Our target was a phospholipase D-like domain-containing protein from Lactobacillaceae, and the binder was a small protein of 64 residues.

Target sequence: MQTKDDLRAGIEFGFIDDSVEASGRYQPALLTNQGGDTILDHLTDELHTTKGFTFAVAFVTEGGLIDIKSTLNDLAQKGIRGRLITSNYLDFNQPKVFKELLKLPNVDVRIINENGFHTKAYSFNHGDYTSVIIGSANLTQTALKKNFEWNLRVTSTGADVKIMDRFFRHRKVPLPRKIFKTRISAKMA

Starting binder: MTDEELNELARKAVRRLFEEGLELMAENPLSEEEKERAKEGMANIAEFFIFILGENGDFVFDLS

This is the structural model for those sequences.
């Protein structure tokens, strides 16, 4: 079963046509922090069962890192590793956020200085499935718990540890044969 | 699945995101800052849909 086919089915049958139930872990979910159902709780649930993760987020704050640090330390004790890809934007509030990131024993940190890195995506390998949370939420306390945010959680079968790498390269390469990249911020009718 | 069918699926997915957004905005009046976050979130989600649906080849996706 192909990762693309699983994600397509989750989008088509769970999100587009909400009268058709995708099976449990494949059901897409829109995560907004509304109604007490925080993005942080979803991230923590994903981290609890992950075998490895990749976060690709442009902006990280000390508050955001504090909220997940205990969970990351628990993963370190289990020998579970993750990756954090972030930007070199200087309006991160500090060298001390980078110092704290470098202290995490189980997180490989990569800082990218490339145009157009505005990704806010969190991927989790669970072995039998891979989940992705993507949308507006940076790794900040307010985005994870308080702001009205817009994230979609989708899944596929199998371990797809390179999905964020492929997505990141897709956004960076102008492909003459791709018709266009489109932003929803265009006017709605 | 043909390229045309993939494009139609991507269009439906993006349309559903817009409909969901309009419903949430009607239920929760948003500040200007919250509207900008919603636009950014929907754009990133739509780019992910296009990536997933188009990984196996070229296709046309037109929001106009």
């Amino acid at each position: 079963m192909q990762t693309k086919d699983d994600l397509r089915a989750g989008i088509e049958f769970g999100f587009i046509d909400d009268s058709v139930e995708a099976s449990g872990r494949y059901q897409p979910a829109l995560l907004t922090n509304q109604g007490g159902d925080t993005i942080l709780d979803h991230l923590t649930d994903e981290l609890h069962t992950t075998k490895g993760f990749t976060f690709a987020v442009a902006f990280v704050t000390e508050g955001g890192l504090i909220d997940i640090k205990s969970t990351l330390n628990d993963l370190a004790q289990k020998g579970i590793r993750g990756r954090l890809i972030t930007s070199n934007y200087l309006d991160f509030n500090q060298p001390k956020v980078f110092k704290e990131l470098l202290k995490l024993p189980n997180v490989d940190v990569r800082i990218i200085n490339e145009n157009g890195f505005h990704t806010k995506a969190y991927s989790f390998n669970h072995g039998d499935y891979t989940s992705v949370i993507i949308g507006s939420a940076n790794l900040t306390q307010t985005a994870l718990k308080k702001n009205f945010e817009w994230n979609l959680r989708v899944t596929s079968t199998g371990a797809d540890v390179k999905i964020m790498d492929r997505f990141f390269r897709h956004r960076k390469v102008p492909l003459p044969r791709k018709i266009f990249k489109t932003r929803i911020s265009a006017k709605m009718a | 699945m043909t390229d045309e069918e993939l494009n139609e699926l991507a269009r439906k997915a993006v349309r559903r995101l817009f409909e969901e957004g309009l419903e949430l905005m009607a239920e929760n009046p948003l500040s200007e800052e919250e509207k900008e976050r919603a636009k950014e979130g929907m754009a990133n989600i739509a780019e992910f849909f296009i990536f997933i649906l188009g990984e196996n080849g070229d296709f046309v996706f037109d929001l106009s």

Every structure and every outcome I describe was computed; nothing here was measured.

The first candidate carried L17I/A38G/F51M/D58M. In the starting design, the binder's L17, on its first helix, touched the target's F15. On the second helix, A38 sat against W150 and F51 lay against R166, F167 and H170. D58, in a loop, touched R177. For this variant, the interface with the target was predicted to bind worse, so the starting design stayed the incumbent. I17 actually gained W150 and L152, but G38 kept only a trace of W150, M51 lost R166, and M58 found nothing steady. Losing the aromatic ring at 51 may have hurt, though four substitutions came together.

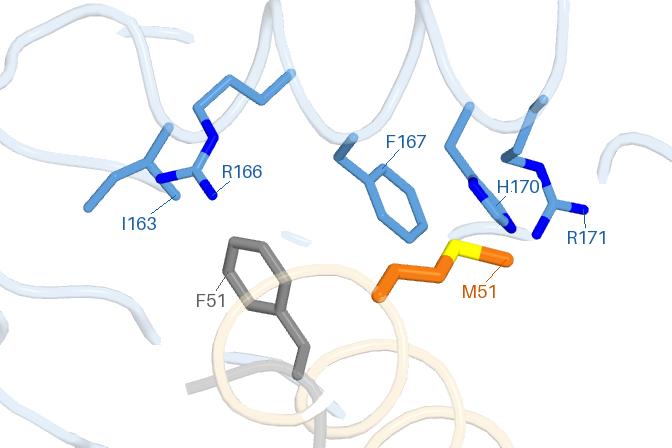
Close-up of F51M, old side chain gray, new one orange, with the target's I163, R166, F167, H170 and R171 in blue. Dashes in these pictures mark polar contacts in a single prediction; the discussion ignores those that don't recur across predictions.

Next came K12R/F18L/A43L/E47D, again on the starting design. On helix 1, K12 touched the target's I16 and F18 touched I184. On helix 2, A43 touched nothing steadily, while E47 formed a salt bridge with R171. Introduced into the binder, these four gave a predicted affinity that was conserved, about level with the incumbent, which stayed in place. R12 and L18 lost their predecessors' contacts and L43 made none, but D47 kept the salt bridge. Aspartate is shorter than glutamate but carries the same negative charge, which probably explains why that pairing survived.

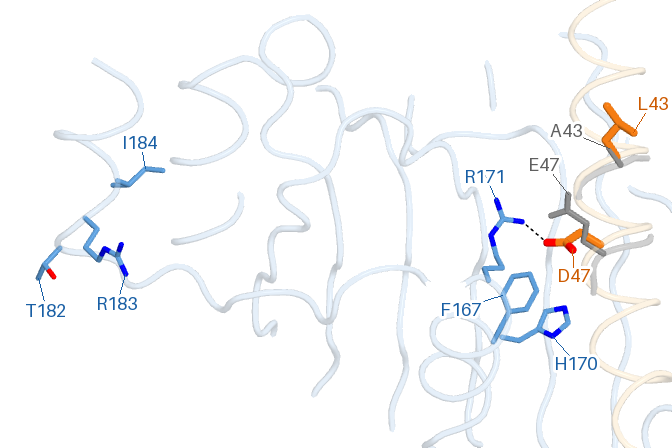
Close-up of E47D and A43L, with the target's F167, H170, R171, T182, R183 and I184.

The third candidate was K39H/I45L, both on helix 2. K39 had touched the target's S185, and I45 had nestled among I134, G135, N151 and L152. According to the prediction, this variant bound the target worse than the incumbent, and it was set aside. H39 touched nothing steadily, and L45 held on to L152 alone. Leucine is as greasy as isoleucine but branches differently, so I suspect shape mattered at 45 more than hydrophobicity did.

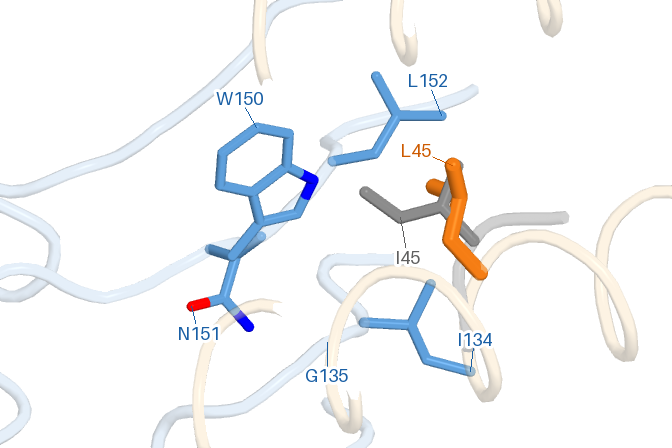
Close-up of I45L, with the target's I134, G135, W150, N151 and L152.

Then we looked at R16E/E20L/A46H. On helix 1, R16 touched the target's F15 and paired with D18, and E20 rested on L30. A46, on helix 2, had no steady contact. It was binding to the target that was assessed, and this variant was predicted to bind about as strongly as the incumbent, which we kept. E16 lost both of R16's contacts, L20 only grazed L30, and H46 touched nothing. Meanwhile the neighboring L17 picked up L30 and L152. Reversing the charge at 16 was tolerated in this company, so the salt bridge to D18 perhaps carried little weight.

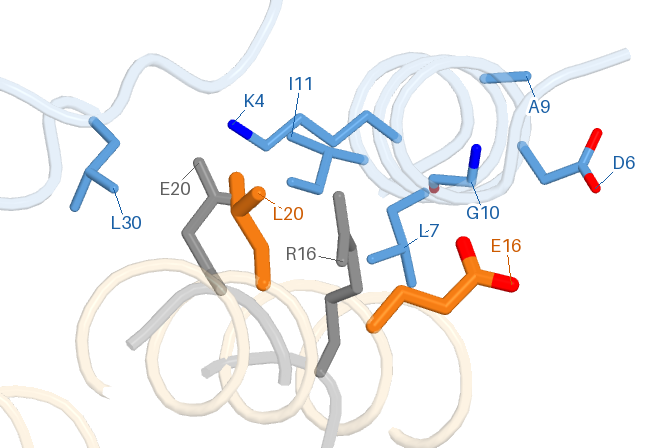
Close-up of R16E and E20L, with the target's K4, D6, L7, A9, G10, I11 and L30.

The fifth candidate combined D3E/F49M/L53F. D3, on helix 1, had no steady contact. On helix 2, F49 touched the target's I11, F15 and L152, and L53 touched R8. For this variant, the interface with the target was predicted to bind better, and it became the incumbent. E3 now formed a salt bridge with K4. M49 kept only L152, and F53 had no steady partner, but L6 reached L7, V14 reached L152 and L17 reached A29. Opposite charges attract, so the new pairing at E3 may have helped; the trial can't separate it from the other two changes.

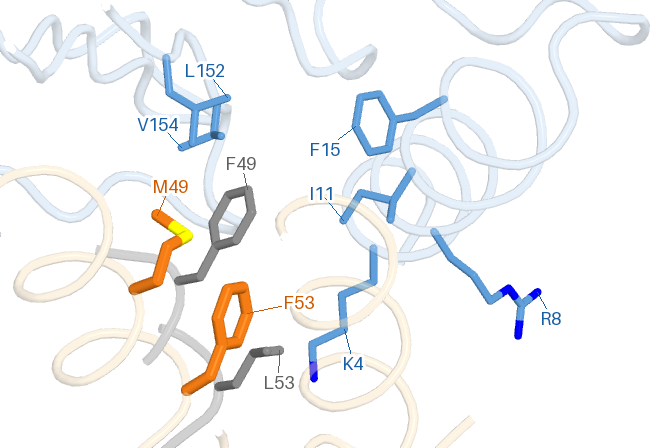
Close-up of F49M and L53F, with the target's K4, R8, I11, F15, L152 and V154.

On that new incumbent, we tried L6Y/L9Q/L17P/E34D. Three of these sat on helix 1: L6 against the target's L7 and R8, L9 against I11 and E12, and L17 against F15, A29 and L30. E34, on helix 2, only grazed F148. Introduced together, they gave a predicted affinity that was conserved, so the incumbent held its place. Y6 traded L7 for E12, Q9 moved to I16, and P17 kept just a faint touch on L30 and L152. D34 made fuller contact with F148. With losses and gains on both sides, the contacts don't settle which substitution mattered.

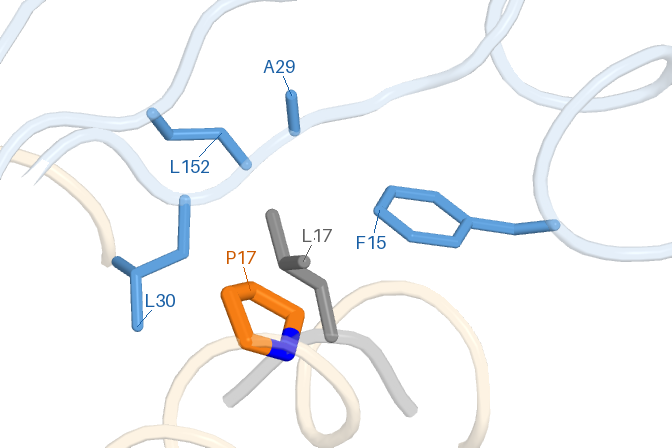
Close-up of L17P, with the target's F15, A29, L30 and L152.

The next candidate was A13I/R16W/M42V/I45V. On helix 1, A13 and R16 both touched the target's F15. On helix 2, M42 lay on W150, and I45 touched I134, G135, N151 and L152. According to the prediction, this variant bound the target worse than the incumbent, which we retained. I13 and V42 kept their partners, W16 only brushed P28, and V45 lost G135 and N151. Valine is smaller than isoleucine, so it may have filled the space at 45 less well.

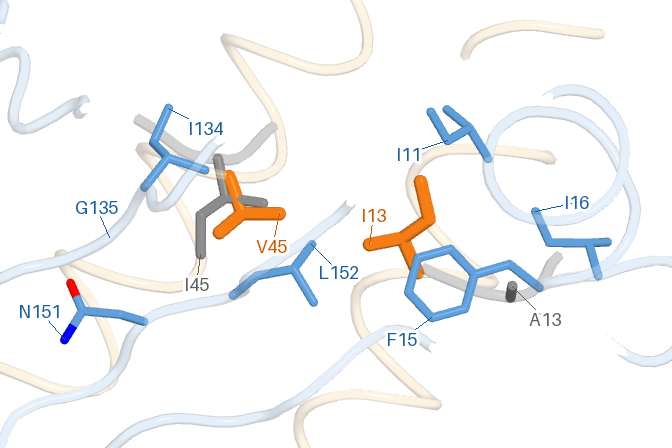
Close-up of I45V and A13I, with the target's I11, F15, I16, I134, G135, N151 and L152.

Then came F18L/E40D/G41Q/E47Q. F18, on helix 1, grazed the target's W150. On helix 2, E40 formed a salt bridge with K120, G41 lightly touched G135, S136 and W150, and E47 touched F167 and paired with R171. Binding was again the question, and this variant was predicted to bind far less strongly than the incumbent, which stayed. The model couldn't place the binder reliably, so there are no new contacts to read. Glutamine is uncharged, so E47Q gave up the attraction to R171, a likely contributor among the four.

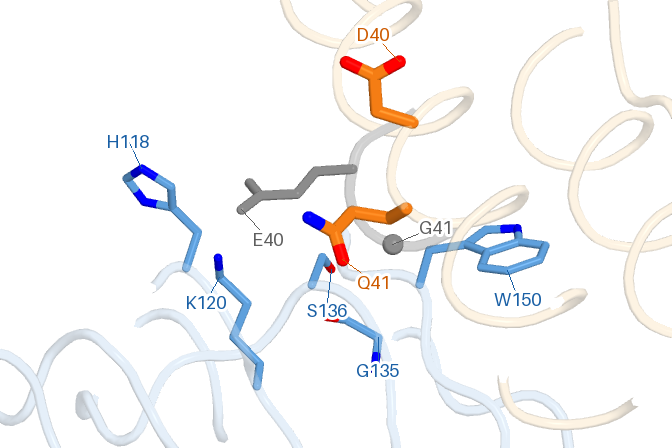
Close-up of G41Q and E40D, with the target's H118, K120, G135, S136 and W150.

The ninth candidate was M1W/F48I. M1, in the leading loop, touched the target's R8. F48, on helix 2, sat among V132, I134, I163 and F167. For this variant, the interface with the target was predicted to bind worse, and the incumbent was unchanged. W1 still touched R8, but I48 kept only I134 and F167, though I52 gained I163. Isoleucine is smaller and has no aromatic ring, which probably left this greasy site less well filled.

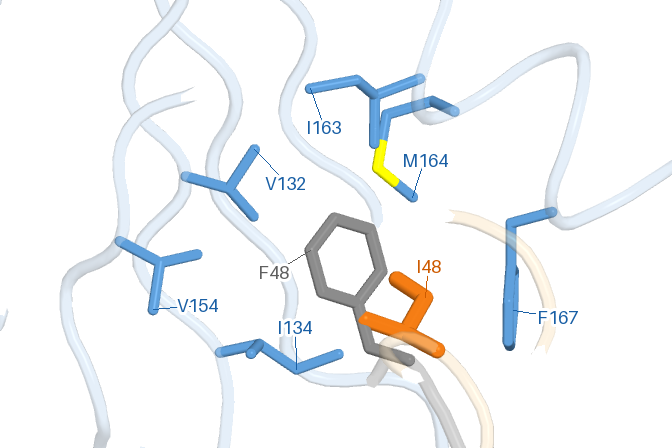
Close-up of F48I, with the target's V132, I134, V154, I163, M164 and F167.

Position 48 came up again in A13P/N44E/F48Q/E55M. A13 touched the target's F15 from helix 1. On helix 2, N44 made a hydrogen bond to the backbone of G135, and F48 had the same four greasy neighbors as before. E55, in a loop, touched nothing steadily. Introduced into the binder, this set gave a predicted affinity that was severely compromised, and the incumbent remained. Again, no trustworthy arrangement emerged. Putting a polar glutamine among hydrophobic residues may be part of the reason, but the trial doesn't isolate it.

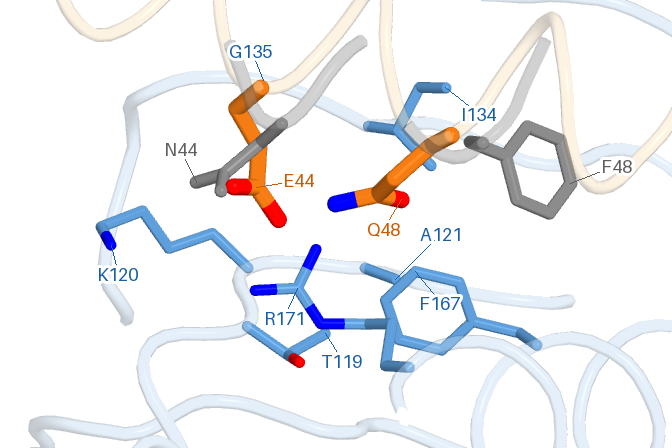
Close-up of F48Q and N44E, with the target's T119, K120, A121, I134, G135, F167 and R171.

The following candidate was M42Q/I50N/I52L/L63I. On helix 2, M42 touched the target's W150, I50 grazed H170 and I52 grazed I163. L63, near the tail, had no steady contact. According to the prediction, this variant bound the target better than the incumbent, and it took over that role. Q42 still touched W150, N50 lost its faint contact, L52 grazed K4 instead, and I63 remained without a partner. L6 and V14 even lost contacts, so the interface doesn't explain the gain.

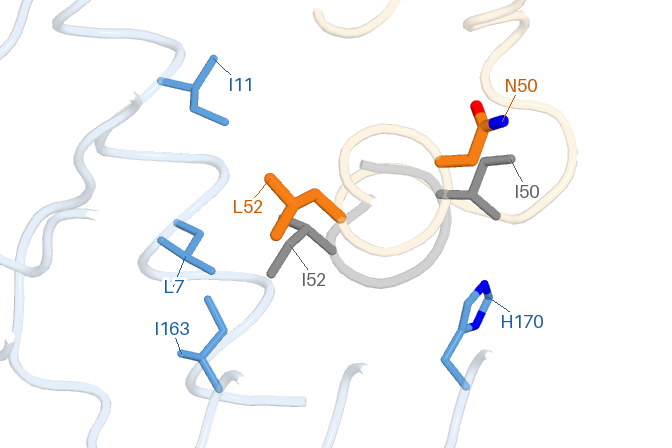
Close-up of I52L and I50N, with the target's L7, I11, I163 and H170.

With those four changes carried forward, we tested A38E/E47Q/M49K, all on helix 2. A38 touched the target's W150, E47 touched F167 and R171 and formed its salt bridge with R171, and M49 lay on L152. This variant was predicted to bind far less strongly than the incumbent, which stayed. Once more the binder couldn't be placed with confidence. Lysine would bring a positive charge to a spot where methionine had met a greasy leucine, which may have contributed alongside the other two substitutions.

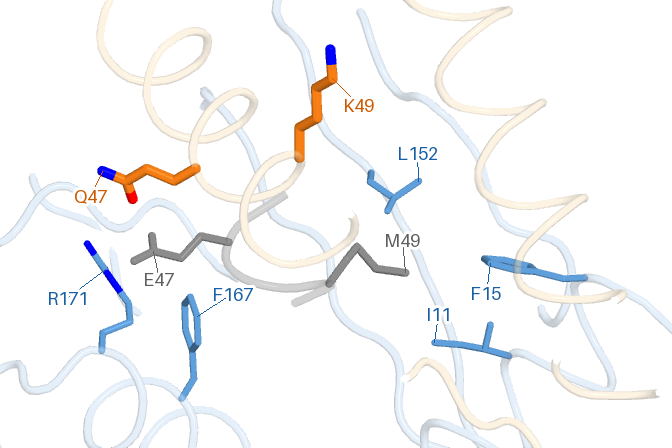
Close-up of E47Q and M49K, the variant laid onto the earlier design's pose, with the target's I11, F15, L152, F167 and R171.

Next was L30A/E34D/N56A. L30, in the loop between the helices, touched the target's F148, and E34, at the start of helix 2, grazed the same residue. N56, in a loop, had no steady contact. For this variant, the interface with the target was predicted to bind better, and it became the incumbent. A30 let go of F148 while D34 took firmer hold of it, and A56 touched nothing. R37 also lost some packing. One contact was exchanged for another, and that alone doesn't account for the improvement.

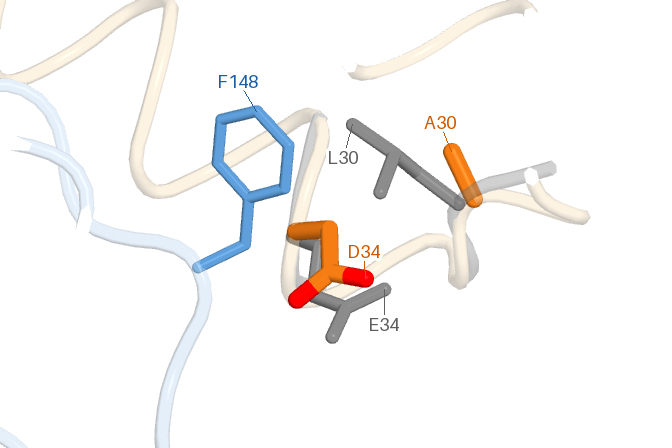
Close-up of E34D and L30A, with the target's F148.

On this version we tried R37F/A38Q/F51I, all on helix 2. R37 touched the target's N147, hydrogen-bonded to the backbone of F148 and formed a salt bridge with E149. A38 touched W150, and F51 lay against R166, F167 and H170. Introduced together, they gave a predicted affinity that was compromised, so the incumbent stood. I51 kept all three partners, and Q38 added F148 to W150. F37 still touched N147 and E149, but phenylalanine has no charge, so the lost salt bridge is a plausible culprit.

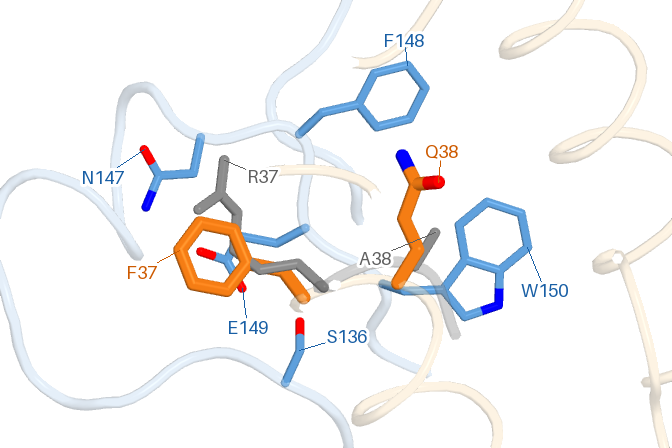
Close-up of R37F and A38Q, with the target's S136, N147, F148, E149 and W150.

Then came N7A/Q42A. N7, on helix 1, had no steady contact, and Q42, on helix 2, touched the target's W150. According to the prediction, this variant bound the target better than the incumbent and replaced it. A7 still touched nothing, and A42 only grazed W150. I45 lost G135, while the backbone of M1 gained a hydrogen bond to R8. Alanine favors helices, so both changes may have steadied the binder itself, though that is only an inference.

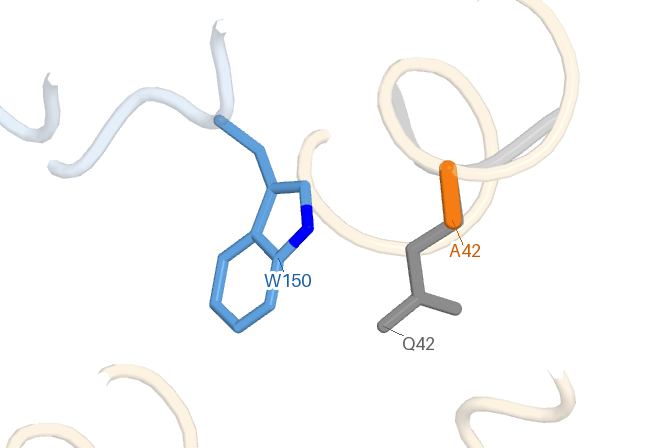
Close-up of Q42A, with the target's W150.

That was the best design overall, predicted to bind far better than the one we started from.

Final binder: MTEEELAELARKAVRRLFEEGLELMAENPASEEDKERAKEGAANIAEFMNFLFGEAGDFVFDIS

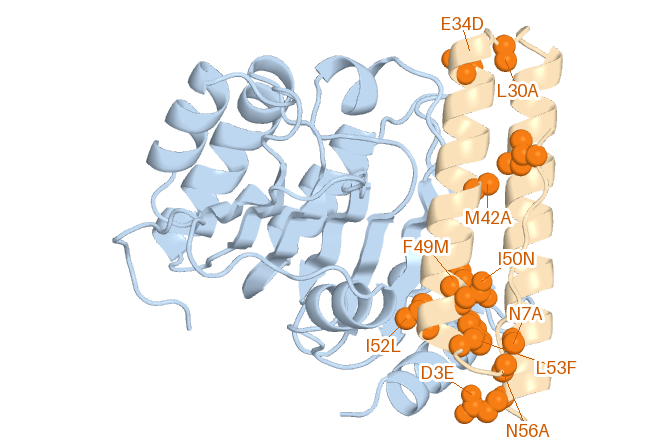
The whole final complex, target pale blue and binder pale orange, with the side chains that differ from the start as orange spheres.

So what does this target want from a binder? The predictions favor a second helix that does most of the work. At its center, they favor a phenylalanine at 48, among the target's V132, I134, I163 and F167; isoleucine and glutamine there both appeared in weaker candidates. They favor isoleucine at 45, since leucine and valine each lost contacts, and an aromatic ring at 51, near R166, F167 and H170.

Around that greasy core, charge seems to matter. An acid at 47 faces R171: aspartate was tolerated, while glutamine appeared in two of the severe failures. R37 pairs with E149, and E40 with K120. N44 reaches the backbone of G135, though its one replacement was tested in a crowd.

Beside W150, a small alanine at 38 looks safest, as glycine, glutamine and glutamate all came in weaker sets. Position 42 was more accommodating: glutamine and then alanine came with predicted gains. At 49, methionine suits L152, and a lysine is best avoided. The first helix looked more forgiving at 16 and 17, where some drastic changes cost little, but I'd leave A13 alone. Most of these substitutions traveled in company, so treat each lesson as a lead to test singly.